The starting design was a nanobody modelled against an acyl carrier protein from a bird, where it sat across an acidic, largely helical surface with a small hydrophobic patch.

Target sequence: GTARITARITARYSPDHSPVPPGPARITAQYSPVQPGSQPSTLPPLTLADIKERVLYVLKLYDKIDPEKLTAESHFMKDLGLDSLDQVEIIMAMEDEFGFEIPDGDAEKLMCPQEIVDYIADKKDIYE

Starting nanobody: DVQLQESGGGSVQAGGSLTLSCTASGLTSTNIIEGWYRQAPGKERELIATILTGGTTLYKDSVQGRFIITRDNTGDNTKSTVTLQMNRLKPEDTAVYYCNTYIRGTGLSTWGQGTRVTVSS

Computed backbone of the complex, before any changes:
């Protein structure tokens, strides 16, 4: 589930051998950590294409989404068969992936991947 | 560290009611989302009820109208108590129930130890 997505990398690599309950915190840990002492350069600037790629990647790991039906325009409920709780879990996963909060009043309006992409781009002042 | 204390599980006959309670303490923020998950034997854990930071409640279709989530965090910003009132229980509601407290912006998710609910026919 989404809880496994949100926490799955951290929990998979945790030294704790206990089963990890589902939770919203797994997605941001899917990639390799930056090595200590690596060059001090900043990562490349975040672009609209980067945001879209990351949003779609996070959603492809959500076990209730058929990746063959997933497009940027796929409506979570109408096209992907998700419910409002799935949408909440998706928003929590996006907050974790991008490192900022999406207030409830804004979050309730985000019903497809492209809407999430546009929201994140706007909040991070990314236009290209 | 956030700590959760769960209570209220047990056995009940179909049609009965139970109330689950979960108190989170050690909260570093009031910007939280709290929810109840359940895991039936042989099945994956599923989110069934949540209460958002602003108080909006959402429910899985299978429990809508029977379960009520509420939150009380009056007076002490480091604590939050969430309850799940479960009415008209069915054998299909038999599961281990877990509360979860998620602090937004931090990725910190804390889980209860789980509370068994058994509904006999």
């Amino acid at each position: 589930g989404t809880a496994r997505i949100t926490a799955r990398i951290t929990a998979r690599y945790s030294p704790d051998h206990s089963p990890v309950p589902p939770g919203p915190a797994r997605i941001t840990a899917q990639y390799s950590p930056v090595q200590p002492g690596s060059q001090p350069s900043t990562l490349p600037p975040l672009t609209l294409a980067d945001i879209k790629e990351r949003v779609l990647y996070v959603l492809k790991l959500y076990d209730k989404i058929d990746p063959e039906k997933l497009t940027a325009e796929s409506h979570f409920m109408k096209d992907l068969g998700l419910d409002s709780l799935d949408q909440v879990e998706i928003i929590m996963a996006m907050e974790d992936e991008f490192g900022f909060e999406i207030p409830d009043g804004d979050a309730e309006k985000l019903m497809c991947p492209q809407e999430i992409v546009d929201y994140i781009a706007d909040k991070k002042d990314i236009y290209e | 560290d956030v700590q959760l204390q769960e209570s209220g599980g047990g056995s009940v006959q179909a049609g009965g009611s139970l109330t689950l309670s979960c108190t989170a303490s050690g909260l570093t923020s009031t910007n939280i989302i709290e929810g109840w998950y359940r895991q039936a034997p042989g099945k994956e854990r599923e989110l069934i009820a949540t209460i958002l930071t602003g108080g909006t409640t959402l429910y899985k279709d299978s429990v809508q109208g029977r379960f009520i989530i509420t939150r009380d965090n009056t007076g002490d910003n480091t604590k939050s108590t969430v309850t799940l009132q479960m009415n008209r229980l069915k054998p299909e509601d038999t599961a281990v129930y877990y509360c979860n407290t998620y602090i937004r912006g931090t990725g910190l998710s804390t889980w209860g130890q789980g509370t068994r609910v058994t509904v006999s026919s």

All structures and effects on binding described here were computed rather than measured in an experiment. Residues are numbered sequentially along each chain, not by an antibody scheme.

The target's hydrophobic patch consisted of Leu85, Val88 and Met92. The binder covered Leu85 with Leu47 and Thr50, Val88 with Leu52, and Met92 with Ile33 and Tyr102. Around the patch lay the target's acidic residues. Its Glu101 met the binder's CDR1 loop, its Asp104 met the backbone of CDR2, and its Glu95 and Asp96 met CDR3. The nanobody's framework took part as well, with Tyr37 hydrogen bonding to target Glu89 and Lys60 forming a salt bridge with target Asp83.

Each mutant was made from the best design so far, the incumbent, and compared with it.

## Gly107Arg

With Gly107Arg in CDR3, the mutant was expected to bind about as well as the starting design. The glycine had only grazed target Asp96, whereas the arginine lay against that residue and hydrogen bonded to its backbone. The pose shifted, however, and binder Tyr37 lost its hydrogen bond to target Glu89. Gain and loss may have cancelled, and the edit was not kept.

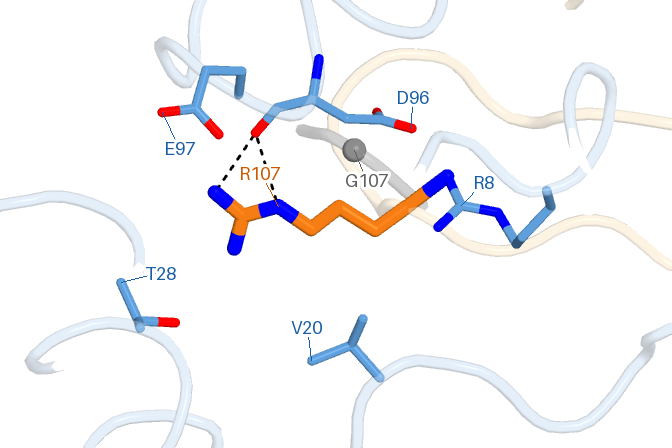
Gly107Arg is shown near target Asp96 and Glu97, with the old residue in gray, the new side chain in orange and target residues in blue. In every panel, a dashed line is a polar contact in that particular model; the text goes by what most predictions agree on, which may be fewer bonds.

## Leu52Ala

Leu52Ala, in CDR2, was expected to give a much weaker binder. The leucine had rested against target Val88 and Asp104, and with alanine the nanobody could no longer be placed reliably. A lone methyl group probably cannot fill the same space, although there was no trustworthy structure to confirm it. Leucine stayed.

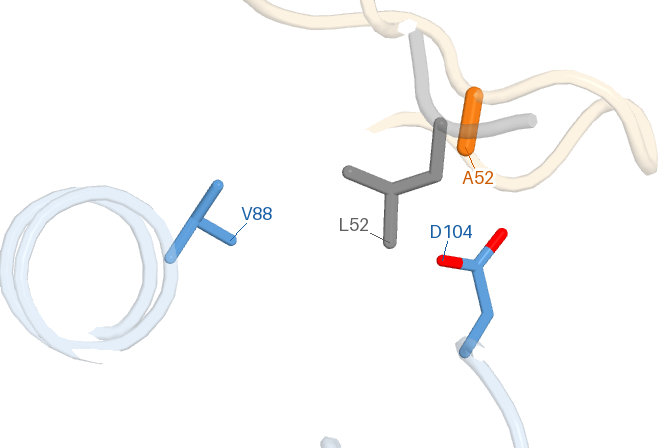
The Leu52Ala mutant is laid onto the earlier design's pose, beside target Val88 and Asp104.

## Leu58Asn

A weaker binder was expected from Leu58Asn, further along CDR2. The leucine had leaned on target Ser84, next to the hydrophobic patch, and the mutant's position on the target was uncertain. Asparagine is close to leucine in size but polar, which suggests that nonpolar character mattered here. The starting design remained the incumbent.

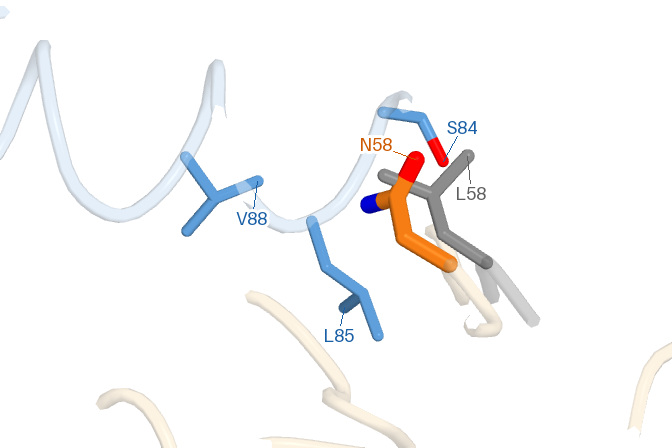
Leu58Asn is shown with target Ser84, Leu85 and Val88.

## Tyr102Lys

The CDR3 mutant Tyr102Lys was expected to be a stronger binder. The tyrosine had covered target Met92 and hydrogen bonded to target Asp96. Lysine preserved the methionine contact and made a salt bridge with the aspartate, plausibly because a hydrocarbon stem with a charged tip suits a spot where nonpolar and acidic surfaces meet.

As the pose adjusted, binder Tyr37 lost its hydrogen bond to target Glu89, and binder Glu44 moved away from the like charge of target Asp63. This mutant became the incumbent.

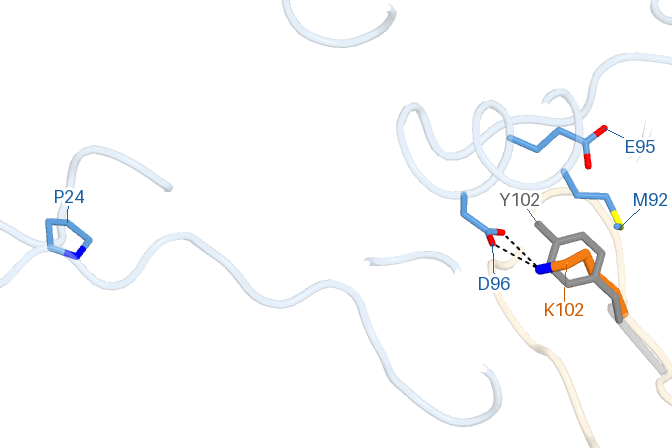
Tyr102Lys is shown with target Met92, Glu95 and Asp96.

## Gly107Arg with Lys102 in place

Gly107Arg, now made alongside binder Lys102, was expected to yield a stronger binder. As before, the pose shifted and arginine replaced a glancing touch on target Asp96 with close packing and a hydrogen bond to its backbone. This time the bond from binder Tyr37 was already gone, so the same gain may have come without the same cost. An edit's value can depend on its background. The incumbent now carried Tyr102Lys+Gly107Arg.

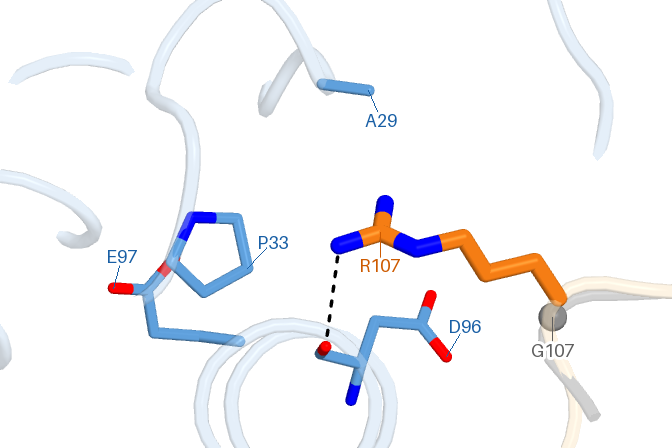
Gly107Arg is shown near target Asp96 and Glu97, with the old binder laid onto the new pose.

## Gly54Leu

Gly54Leu, in CDR2, was expected to make the nanobody a weaker binder. The glycine's backbone had hydrogen bonded to target Asp104. In the shifted pose that bond was missing, and leucine only brushed the aspartate. A hydrophobic side chain presumably had little to offer a carboxylate in exchange, and the edit was dropped.

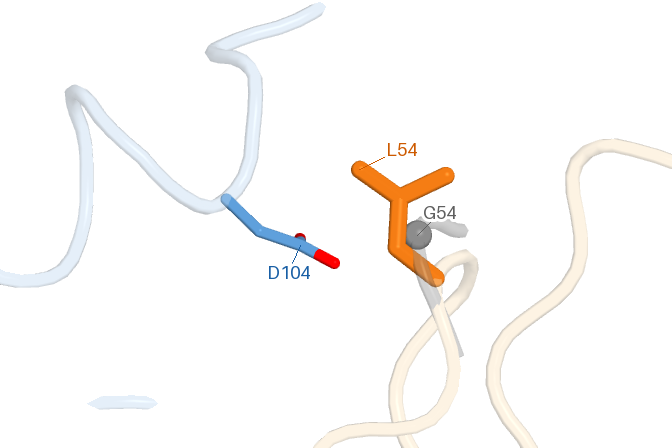
Gly54Leu is shown beside target Asp104.

## Arg104Asn

The CDR3 mutant Arg104Asn was expected to be a far weaker binder. The binder's arginine had formed salt bridges with target Glu95 and Asp104 and a hydrogen bond to the backbone of target Ile102. With asparagine, no dependable pose emerged. This short, neutral side chain probably lacked both the reach and the charge to span those groups, and arginine was retained.

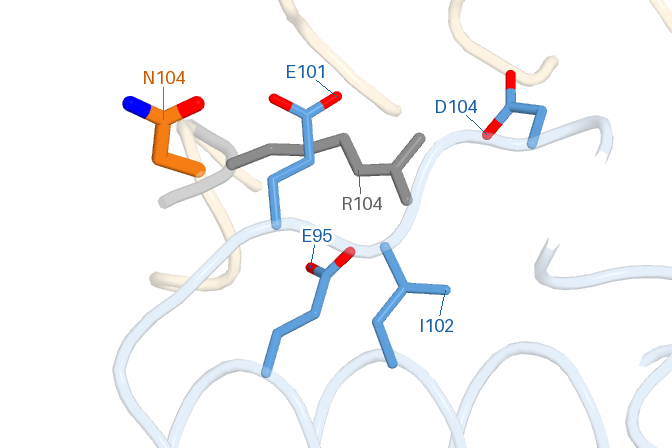
The Arg104Asn mutant is laid onto the earlier design's pose, among target Glu95, Glu101, Ile102 and Asp104.

## Leu58Ser

With Leu58Ser in CDR2, a much weaker binder was expected. In the incumbent, the leucine only skimmed target Ser84, Leu85 and Val88, and serine actually settled against Leu85. But the pose moved: binder Leu52 left target Val88, binder Thr53 lost its backbone hydrogen bond to target Asp104, and binder Lys60 lost its salt bridge with target Asp83. That aspartate now lay near the like charge of binder Asp61.

New packing by binder Arg104 against target Glu95 and Glu101 apparently did not compensate. The leucine, which stayed, may have helped to seat the whole interface despite its light contacts.

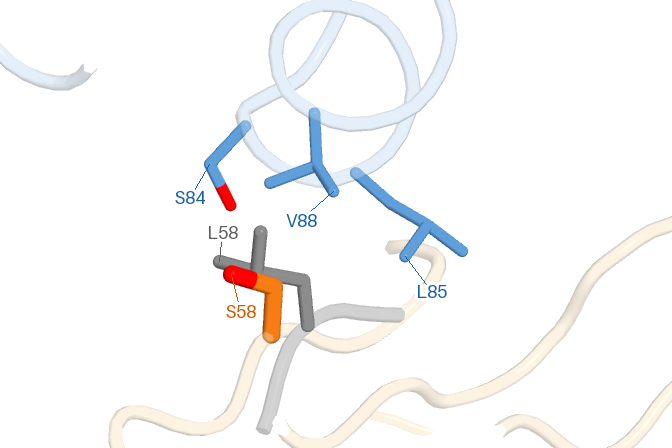
Leu58Ser is shown with target Ser84, Leu85 and Val88.

## Thr53Val

Thr53Val, which exchanged a hydroxyl for a methyl group in CDR2, was expected to produce a weaker binder. The backbone hydrogen bond to target Asp104 survived. The shifted pose even brought binder Leu58 and Lys60 against target Leu85, and binder Arg104 against target Glu95. These contacts did not explain the decline, and the incumbent stood.

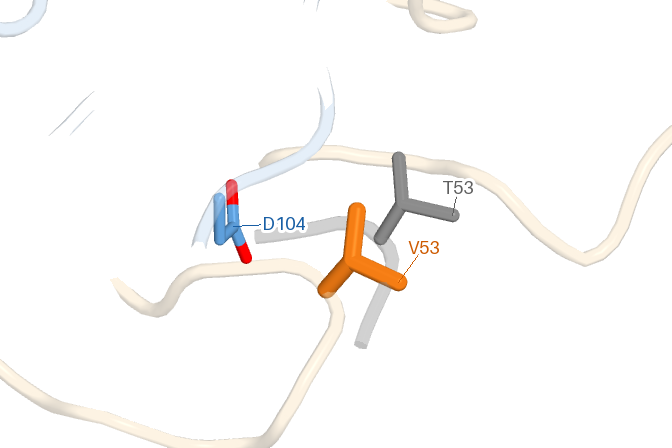
Thr53Val is shown beside target Asp104.

## Gly54Asn

A stronger binder was expected from Gly54Asn in CDR2. Asparagine kept the backbone hydrogen bond that glycine had made to target Asp104 and added packing against the same residue. The pose also shifted so that binder Lys60 rested on target Leu85.

Leucine at this position had lost the hydrogen bond. Asparagine is polar and tolerates backbone shapes often taken by glycine, so it may have added contact while preserving the loop's turn. The edit joined the incumbent.

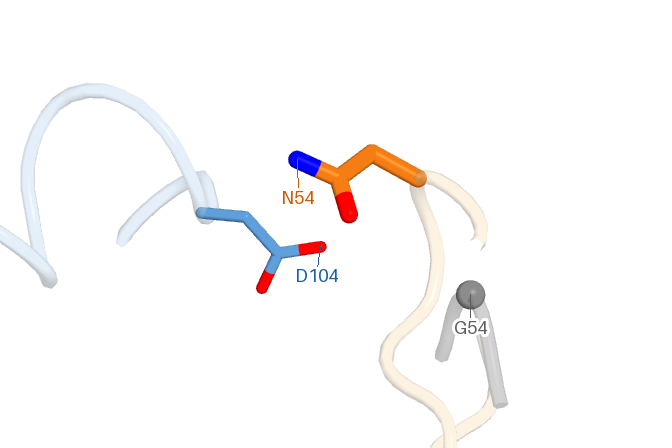
Gly54Asn is shown beside target Asp104.

## Leu108Val

Leu108Val, in CDR3, left the expected binding essentially unchanged. Neither leucine nor valine held a consistent contact with the target, so shortening the side chain probably altered little at the interface. The edit was not carried forward.

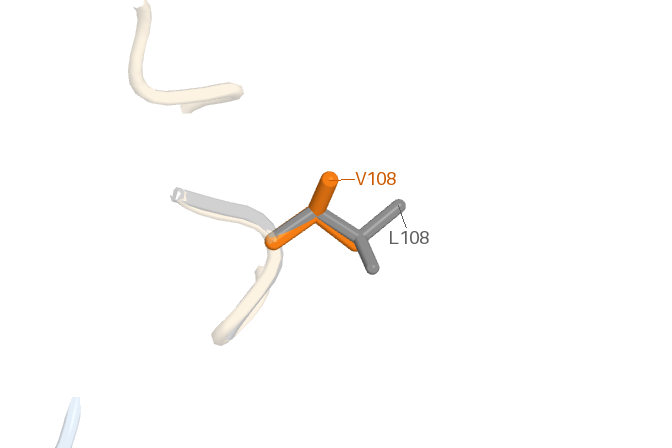
Leu108Val is shown with the old binder laid onto the new pose and no target residue close enough to draw.

## Arg104His

Arg104His was expected to leave a far weaker binder. The pose shifted, and of the arginine's contacts in CDR3, histidine retained only the packing against target Glu101. The salt bridges to target Glu95 and Asp104 disappeared, as did the hydrogen bond to the backbone of target Ile102. Histidine is shorter and mostly uncharged at neutral pH, which likely made it a poor substitute. Arginine stayed.

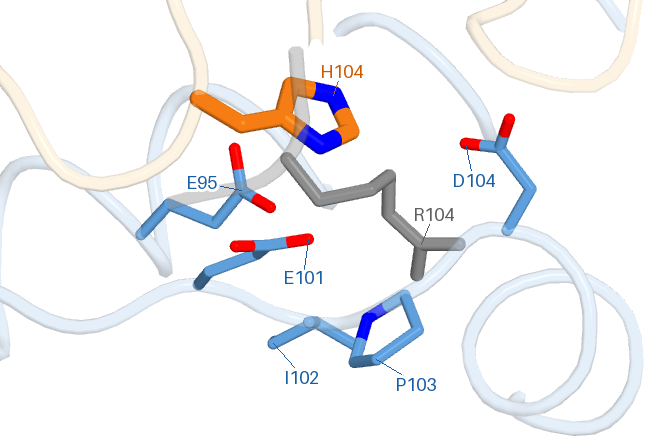
Arg104His is shown with target Glu95, Glu101, Ile102 and Asp104.

## Leu52Phe

The CDR2 mutant Leu52Phe was expected to be a much weaker binder. Phenylalanine still lay against target Val88 and Asp104, as leucine had, but its neighbours suffered. Binder Thr53 and Asn54 lost their backbone hydrogen bonds to target Asp104, and Asn54 lost its packing there too, although binder Leu58 gained contact with target Leu85. The larger ring may have propped the loop away from the aspartate. The edit was discarded.

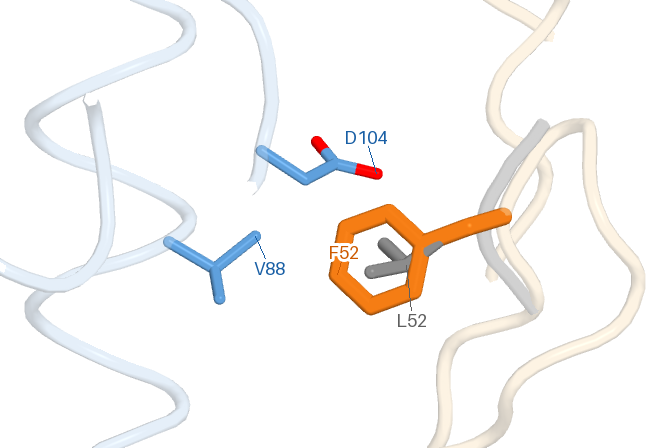
Leu52Phe is shown with target Val88 and Asp104, with the old binder laid onto the new pose.

## Lys102Val

From Lys102Val in CDR3, a far weaker binder was expected. Lysine had lain across target Met92 and paired with target Asp96, while valine, in a shifted pose, made no lasting contact. Tyrosine and lysine had each reached both residues, so the position seemed to need length and a polar tip. Lysine was kept.

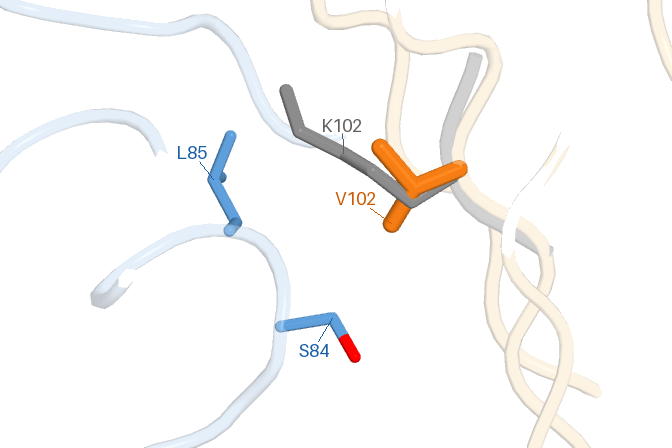
Lys102Val is shown with target Ser84 and Leu85, with the old binder laid onto the new pose.

## Arg104Tyr

Arg104Tyr, in CDR3, was expected to give a much weaker binder. Arginine had engaged target Glu95, Glu101, Ile102 and Asp104, whereas the tyrosine mutant could not be positioned with any certainty. Tyrosine is long and can donate a hydrogen bond, but it carries no positive charge. Together with asparagine and histidine, it suggested that this site called for charge as well as reach. The incumbent was unchanged.

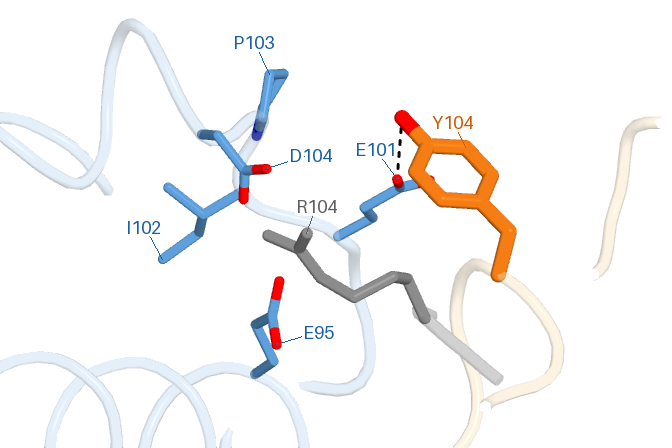
Arg104Tyr is shown with target Glu95, Glu101, Ile102 and Asp104.

## Asn31His

With Asn31His in CDR1, the nanobody was expected to be a stronger binder. Asparagine had hydrogen bonded to target Glu101. After a shift in pose, histidine made a hydrogen bond to the same glutamate and also lay against it. The ring probably supplied extra contact surface without giving up the polar interaction. This mutant became the incumbent.

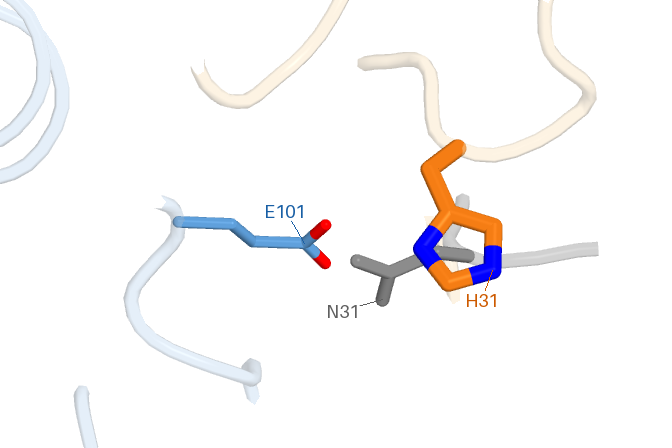
Asn31His is shown beside target Glu101.

## Thr106Lys

The CDR3 mutant Thr106Lys was expected to bind about as well as the incumbent. Threonine had made only faint contact with target Asp96, and lysine found no steady partner in the shifted pose. Even against an acidic surface, an added positive charge seemed to do little unless it engaged a particular residue. The edit was left out.

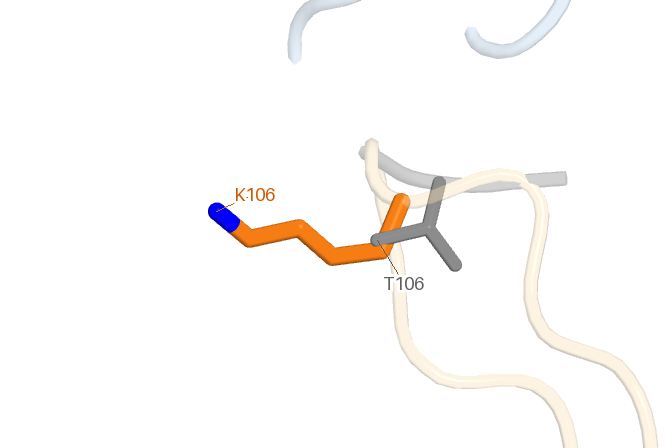
Thr106Lys is shown with no target residue close enough to draw.

## Leu52Tyr

Leu52Tyr, in CDR2, was expected to make a far weaker binder. Leucine had fitted against target Val88 and Asp104, but tyrosine gave no reliable arrangement of the complex. With the smaller alanine and both aromatic replacements faring badly, the likely requirement was a nonpolar side chain of about leucine's size and shape. The incumbent held.

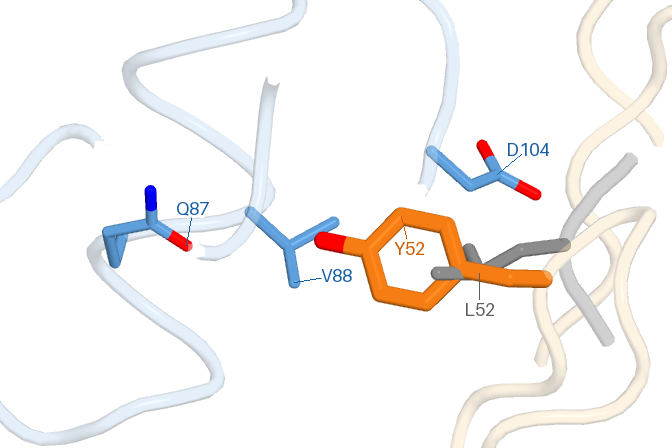
Leu52Tyr is shown with target Gln87, Val88 and Asp104.

## The final design and what the target wants

The best design overall was Asn31His+Gly54Asn+Tyr102Lys+Gly107Arg. It was expected to be a much stronger binder than the starting nanobody, and its interface was predicted with confidence.

Final sequence: DVQLQESGGGSVQAGGSLTLSCTASGLTSTHIIEGWYRQAPGKERELIATILTNGTTLYKDSVQGRFIITRDNTGDNTKSTVTLQMNRLKPEDTAVYYCNTKIRGTRLSTWGQGTRVTVSS

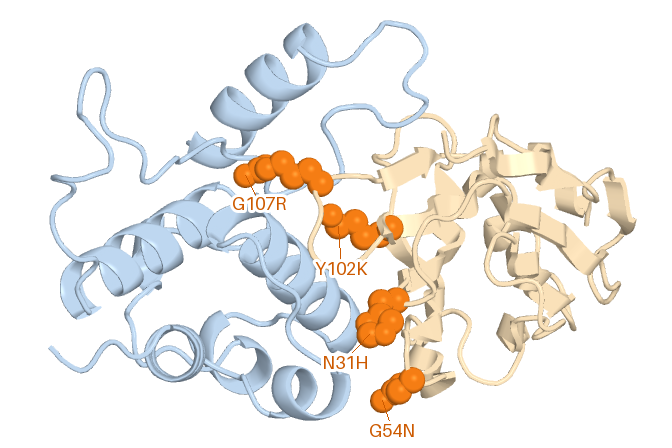
The whole final complex is shown with the target in pale blue, the binder in pale orange and the side chains that differ from the start as orange spheres.

The predictions favored long, positively charged side chains in CDR3, each placed to meet a partner. Binder Arg104 spanned target Glu95 and Asp104, and binder Lys102 crossed target Met92 to pair with target Asp96. Binder Arg107 reached the backbone of that same Asp96, but helped only once Lys102 was present.

Around the hydrophobic patch, they favored leucine at binder position 52, against target Val88, and at position 58, beside target Ser84. At the acidic rim, they preferred polar residues that kept a hydrogen bond while adding contact: binder Asn54 on target Asp104, and binder His31 on target Glu101. Threonine was also preferred to valine at binder position 53, for reasons the contacts left unclear.

The binder changes to avoid, on these predictions, were replacing Arg104, putting a short hydrophobic residue at 102, making 52 tiny or aromatic, making 58 polar, and placing leucine at 54. Edits without a steady target contact, at 106 and 108, brought no clear benefit. Overall, the predictions favored a binder that fitted the small hydrophobic patch closely, kept its CDR2 backbone against target Asp104, and brought positive charge directly to the surrounding acids.